Scientist: The surface this binder covers is a stretch of beta strands and neighbouring loops on a putative bacterial acyl-CoA thioester hydrolase.

The target sequence is: MKPKTRTVHLVRPPDCNHYGNLYGGTAMAWMDEAAFVAATRYARCKVVTVHTDAIDFHHPVPQGSIVELVAWVTSVGRSSMRLEVEMWVEPIDKEERILACRAGFVMVALGEDGRPKTIRDQDALA

The starting minibinder, 63 residues long, is: SHFSQALVERNKRAIQRLEAQGDKENTQELVDAFMRFVDSGSEEDYEAFMKLLEKLEDMLDEQ

Predicted starting complex, target first:
Amino acid sequence: MKPKTRTVHLVRPPDCNHYGNLYGGTAMAWMDEAAFVAATRYARCKVVTVHTDAIDFHHPVPQGSIVELVAWVTSVGRSSMRLEVEMWVEPIDKEERILACRAGFVMVALGEDGRPKTIRDQDALA
Amino acid sequence: SHFSQALVERNKRAIQRLEAQGDKENTQELVDAFMRFVDSGSEEDYEAFMKLLEKLEDMLDEQ
Repeated sequence: MKPKTRTVHLVRPPDCNHYGNLYGGTAMAWMDEAAFVAATRYARCKVVTVHTDAIDFHHPVPQGSIVELVAWVTSVGRSSMRLEVEMWVEPIDKEERILACRAGFVMVALGEDGRPKTIRDQDALA
Repeated sequence: SHFSQALVERNKRAIQRLEAQGDKENTQELVDAFMRFVDSGSEEDYEAFMKLLEKLEDMLDEQ
């Protein structure tokens, strides 16, 4: 089983709306980035996102928070991958992590010609 | 091969519209059909996917 991919962001003023909370669109972009990295590490080729779940955020994410995205492949077809991404929020002033949302992603591995290619498990190449 | 970035974007737009209506069943069906087409590469799966996509686009356009 491959290690989960982790990416970390600070929530800075440009990431926030006028109320000081992380834009939903920016959060989605970070989650997609984490899924993209996990899929790239799995397939070791060009990948494209073909589906993302709709996400409902239960808590506003204020400026100054530390956000960790945790992504991993949950199932694999010939050229396709399903992934799950969790967004964890860590307040500056507390030693706690809050799961803000979880979403599924579907990625497709592509060859240099831009067409789907068979995903190979690098550990199985012997 | 019928796979293209234009088809991916068209599929994404349809899925976004279905999700905006809370139509989880058609969303799942369309995603699964696309994945079957991509994984098999067969004409049969492409035609099944396209038939479903066009049906759902027509349904969405009527609303």

Colleague: The binder lays its first two helices and its N-terminal loop across that surface. All the structures and binding outcomes here are computed predictions, not measurements.

Scientist: The first round is Val38→Tyr, in the binder's second helix. Is it neutral for binding?

Colleague: No, it's predicted to be detrimental. Valine rests against the target's Val108 and Pro116. Tyrosine keeps those, reaches Ser79 and hydrogen-bonds to the Ala109 backbone, but contacts shift elsewhere, and binder Val8 leaves target Val50. The larger ring may change how the binder sits, and valine stays.

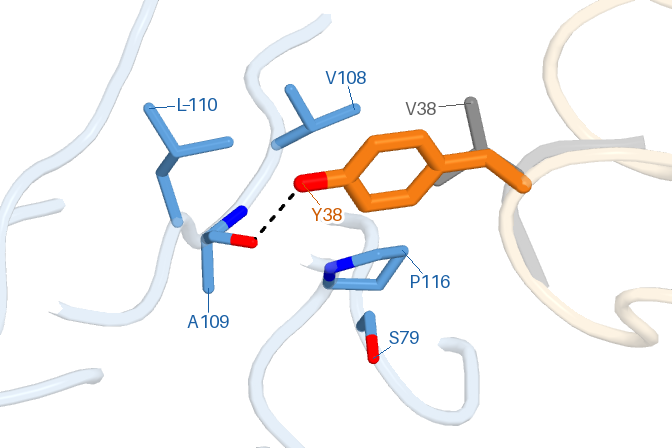
Val38→Tyr beside target Val108, Ala109 and Pro116, with the old side chain gray, the new one orange and target residues blue. Each close-up shows one of several predicted models, with close polar atoms joined by dashes; only those that persist from model to model count as bonds in the text.

Scientist: Is Ser1→Ile in the loop, with Phe34→Glu in the second helix, an improvement on the working design?

Colleague: No, it's a large predicted step backward. Ser1 originally touches target Arg115, and Phe34 covers target Val50; the variant has no reliable placement on the target. A charge against hydrophobic Val50 could be costly, but neither substitution is tested alone.

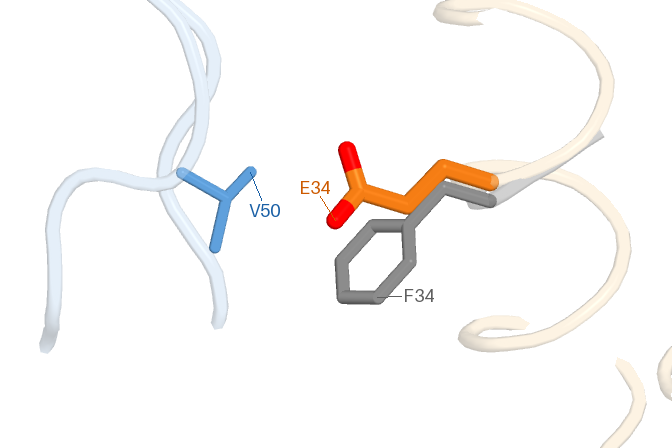
Phe34→Glu beside target Val50.

Scientist: What would you expect Gln5→Met, in the first helix, to do to binding?

Colleague: Probably strengthen it. Glutamine only grazes the target's Val48 and Leu110, whereas methionine settles against Val48. A flexible nonpolar side chain seems a better match for that greasy patch. Met5 joins the working design.

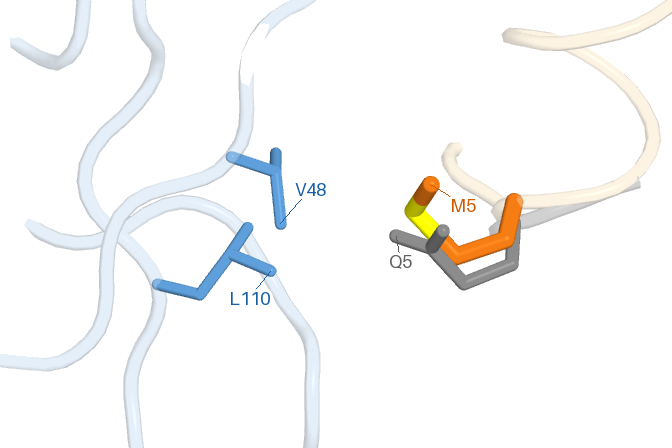
Gln5→Met beside target Val48 and Leu110.

Scientist: What's the likely effect of Asp39→Tyr, in the second helix?

Colleague: Likely a large loss. Aspartate sits against the target's Gly77 and Arg78, hydrogen-bonding to the backbone of Arg78, Ser79 and Ser80 and to the Ser80 side chain. With tyrosine, no dependable complex emerges. A compact carboxylate can gather several backbone NH groups around itself, which an aromatic ring presumably cannot imitate.

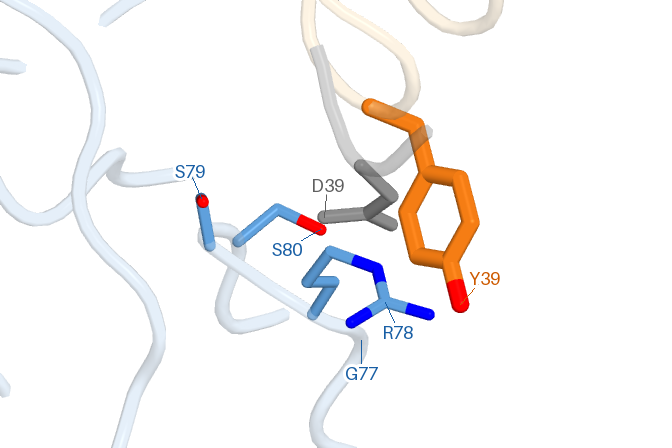
Asp39→Tyr beside target Gly77, Arg78, Ser79 and Ser80.

Scientist: Is Phe3→Met, in the N-terminal loop, a neutral change?

Colleague: No, it's predicted to be very detrimental. Phenylalanine spans the target's Leu110 and Pro116, while methionine holds only Pro116. Binder Ser1 also slips off target Arg115, suggesting that the ring helps seat the loop.

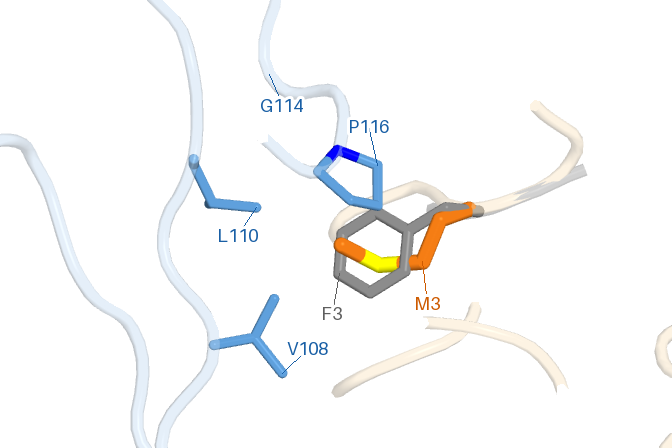
Phe3→Met beside target Val108, Leu110, Gly114 and Pro116.

Scientist: Does Phe3→Leu together with Asp39→Tyr improve on the working design?

Colleague: No, the prediction is a long step backward. The pair removes both the ring on target Leu110 and Pro116 and the carboxylate bonded around target Ser79, and the binding arrangement becomes uncertain. Tyr39 does that alone, so this round says little about leucine.

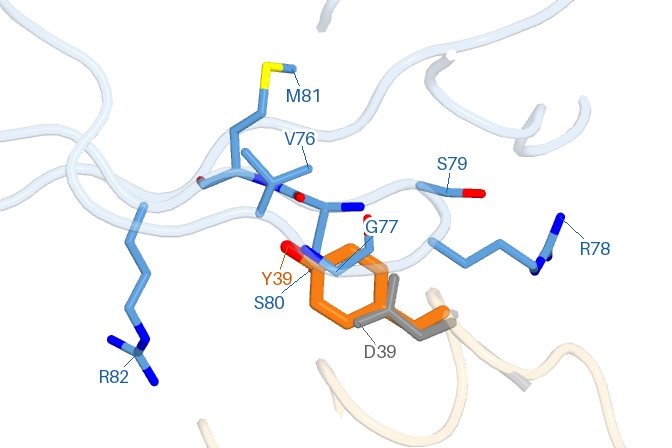
Asp39→Tyr, laid onto the earlier design's pose, beside target residues Val76 through Arg82.

Scientist: What would Glu19→Gln, in the first helix, do to binding, if anything?

Colleague: It's expected to strengthen it. Glutamate skims the target from His51 to Ala54, bringing its negative charge near Asp53. Glutamine hydrogen-bonds to the target's Thr52 backbone and leans on Ala54. The neutral amide plausibly relieves repulsion while supplying a hydrogen-bond donor. Gln19 is carried forward.

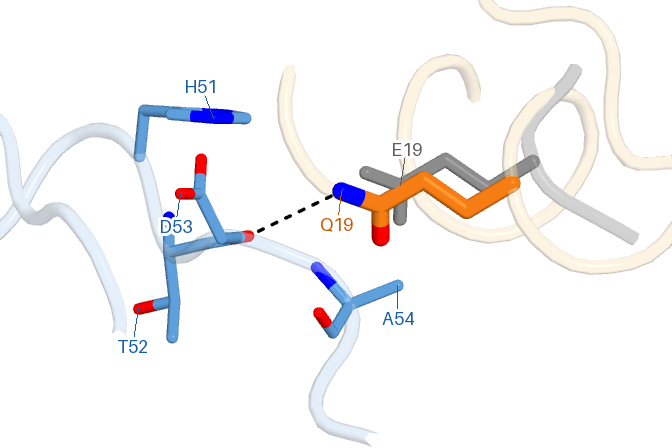
Glu19→Gln beside target His51, Thr52, Asp53 and Ala54.

Scientist: And the likely effect of Phe34→Gln?

Colleague: Likely no real change. Glutamine lies against target Val50 as phenylalanine does, so an aromatic ring appears dispensable here. With no gain, the working design keeps Phe34.

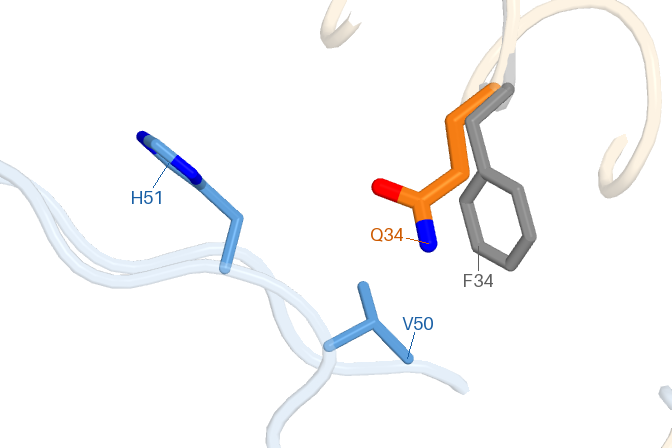
Phe34→Gln beside target Val50 and His51.

Scientist: Is Val8→Glu, in the first helix, neutral as far as binding goes?

Colleague: No, it's modelled as strongly detrimental. Both side chains meet target Val50, but glutamate probably pays to shed water against that nonpolar surface. Farther away, binder Ser1 loses target Arg115, and binder Gln19 loses target Ala54.

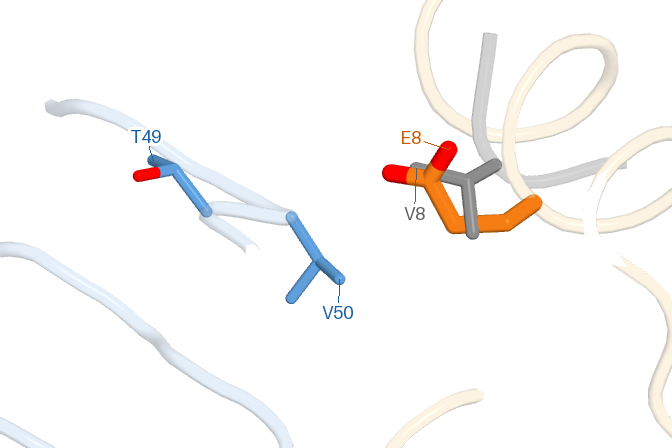
Val8→Glu beside target Thr49 and Val50.

Scientist: Is the Asp39→Trp variant an improvement?

Colleague: No, it's a major predicted setback. Aspartate's hydrogen bonds to the target's Arg78, Ser79 and Ser80 give way to a complex too uncertain to interpret. Like tyrosine, tryptophan is bulky and uncharged, so either crowding or the missing carboxylate could be responsible.

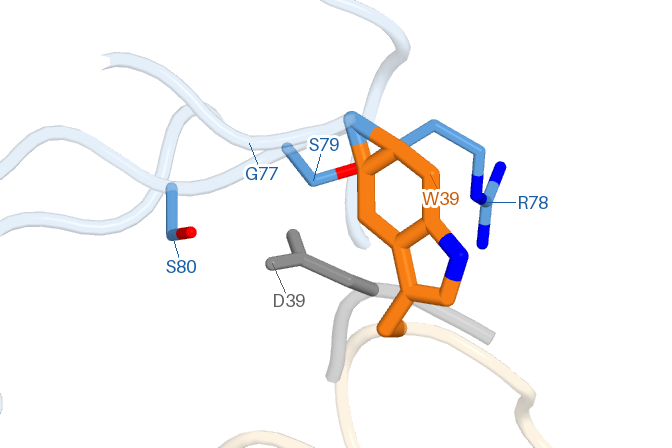
Asp39→Trp beside target Gly77, Arg78, Ser79 and Ser80.

Scientist: What do you expect from Val8→Leu combined with Ser40→Trp in the second helix?

Colleague: I'd expect much weaker binding. Leucine extends from target Val50 to Val48, while binder Met5 loses Val48 and binder Gln19 loses target Ala54. Position 40 only brushes target Arg78 with either side chain. Leucine may crowd out Met5, though the tryptophan could also contribute.

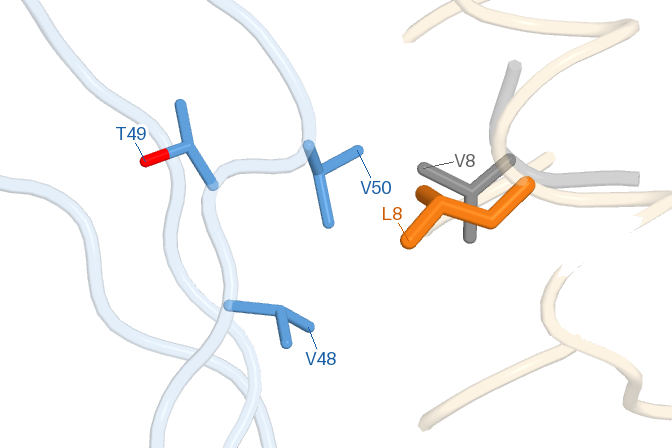
Val8→Leu beside target Val48, Thr49 and Val50.

Scientist: What's the likely effect of Phe3→Leu on its own?

Colleague: A large predicted loss. Like methionine, leucine retains target Pro116 and gives up Leu110. Being hydrophobic is apparently not enough; spanning that patch may take a broad, flat ring.

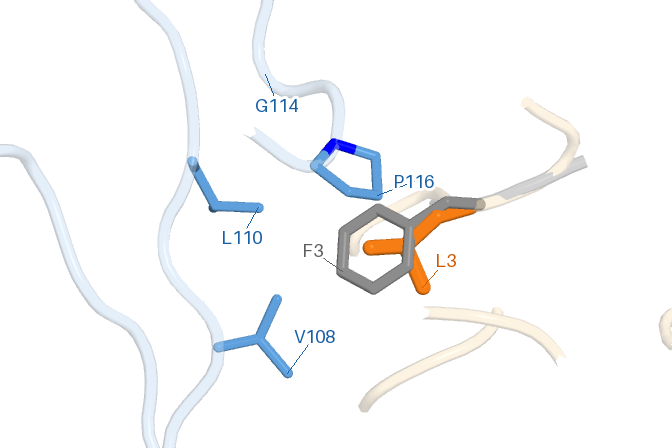
Phe3→Leu beside target Val108, Leu110, Gly114 and Pro116.

Scientist: This round pairs Ile15→Leu in the first helix with Gln28→Glu in the second. Is that neutral?

Colleague: No, it's predicted to be beneficial. Ile15 hardly reaches target His51, and Gln28 hardly reaches target Arg82. Now leucine fits against His51, and glutamate forms a salt bridge with Arg82. Binder Gln19 adds contact with target Asp53 and a hydrogen bond to the Ala54 backbone, while binder Met35 gains target Ser80. Shape and charge may both help, but their shares can't be separated. Both substitutions enter the working design.

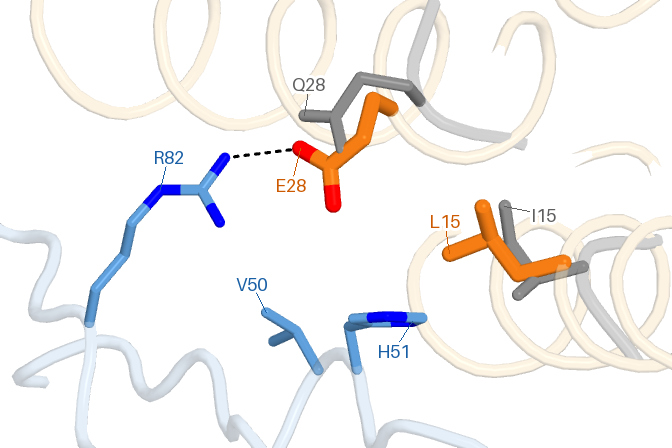
Ile15→Leu and Gln28→Glu beside target Val50, His51 and Arg82.

Scientist: Are Val8→Phe and Lys12→Met, together in the first helix, an improvement?

Colleague: No, a predicted step backward. Lysine lies on target Val50 and hydrogen-bonds to the Thr49 backbone; methionine scarcely meets either. Phenylalanine covers target Val48 as well as Val50, and binder Met5 again loses Val48. Other contacts rearrange, with binder Leu15 leaving target His51. Crowding, the lost hydrogen bond or both might explain it.

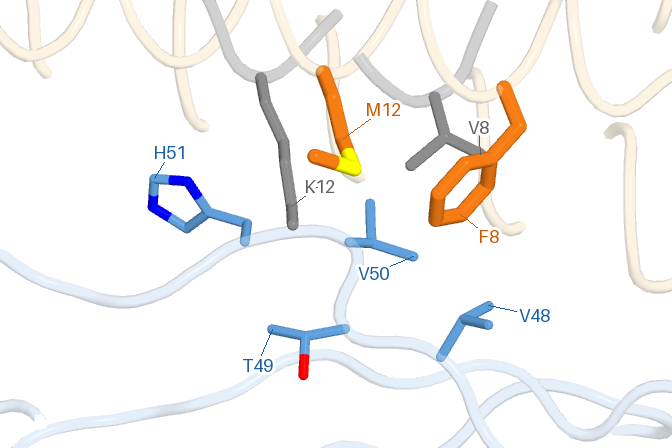
Val8→Phe and Lys12→Met beside target Val48, Thr49, Val50 and His51.

Scientist: How would you expect Val31→Gln, in the second helix, to affect binding?

Colleague: It would probably weaken it greatly. Valine rests on target His51. Glutamine keeps that contact and adds hydrogen bonds to the target's His51 and Arg82, but binder Lys12 loses its bond to the target's Thr49 backbone. The new bonds may not repay that loss and the cost of burying an amide.

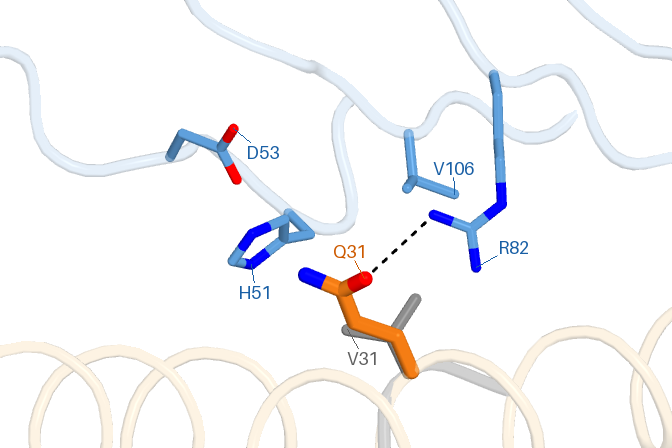
Val31→Gln beside target His51, Asp53, Arg82 and Val106.

Scientist: What's the likely effect of Phe3→Val?

Colleague: A predicted loss in binding. Target Pro116 is again kept and Leu110 lost, which supports a role for the ring. Binder Gln19 also drops its bond to the target's Ala54 backbone. The contacts don't explain why this loss is milder than with leucine or methionine.

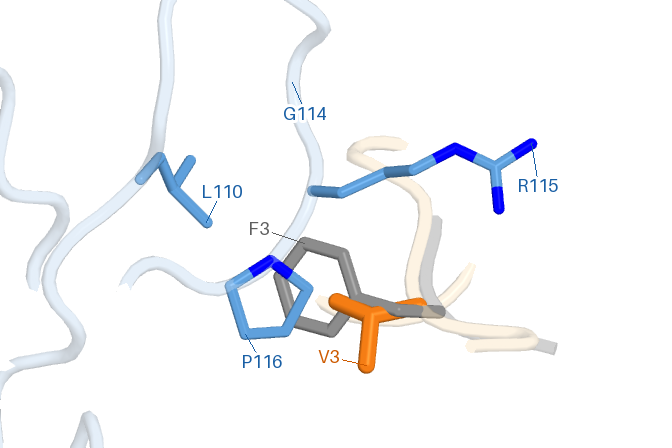
Phe3→Val beside target Leu110, Gly114, Arg115 and Pro116.

Scientist: Is Glu25→Arg with Met35→Val, both in the second helix, a neutral change?

Colleague: Yes, about neutral in the prediction. Position 25 has no lasting contact with the target either way. Methionine lies across the target's Ser80, Arg82 and Val106, which the shorter valine only grazes, and binder Gln19 loses some contacts too. Methionine's packing may be dispensable, unless Arg25 compensates. Neither substitution is kept.

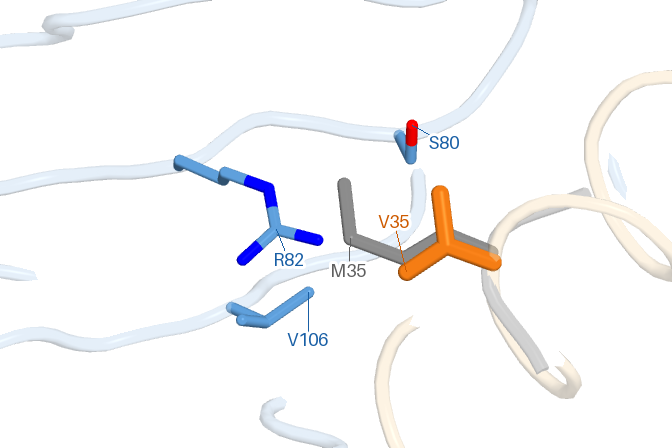
Met35→Val beside target Ser80, Arg82 and Val106.

Scientist: Which design comes out best overall?

Colleague: The one carrying Gln5→Met, Ile15→Leu, Glu19→Gln and Gln28→Glu. It is predicted to bind far better than the start, with a confidently modelled interface.

Its sequence is: SHFSMALVERNKRALQRLQAQGDKENTEELVDAFMRFVDSGSEEDYEAFMKLLEKLEDMLDEQ

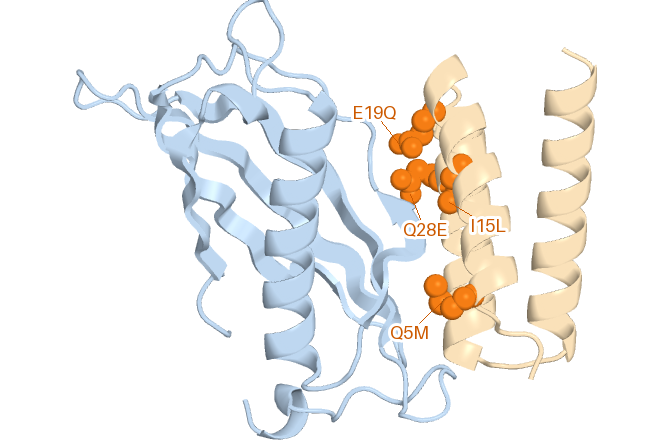
The final complex, with the target pale blue, the binder pale orange and side chains that differ from the start as orange spheres.

Scientist: So what does this target want from a binder?

Colleague: At the target's loops, the predictions favor binder Asp39 bonding to the backbone from Arg78 to Ser80, Phe3 spanning target Leu110 and Pro116, and a compact Val38 nearby. Along the strands they favor nonpolar side chains of fitting size: binder Met5 on target Val48, Val8 on target Val50, and Val31 on target His51. Binder Lys12 and a neutral Gln19 supply hydrogen bonds to the target's backbone. Leu15 and Glu28 are favored as a pair, the first meeting target His51 and the second joining binder Asp32 at target Arg82. Position 34 accepts glutamine, and position 35 may tolerate valine.

The predictions argue against aromatic bulk at binder positions 38 and 39, aliphatic replacements at 3, negative charge at 8 or 19, and glutamine at 31. Larger hydrophobic residues at 8 are also suspect, though they appear only in paired substitutions. An added contact seems to help most when it leaves the existing ones in place.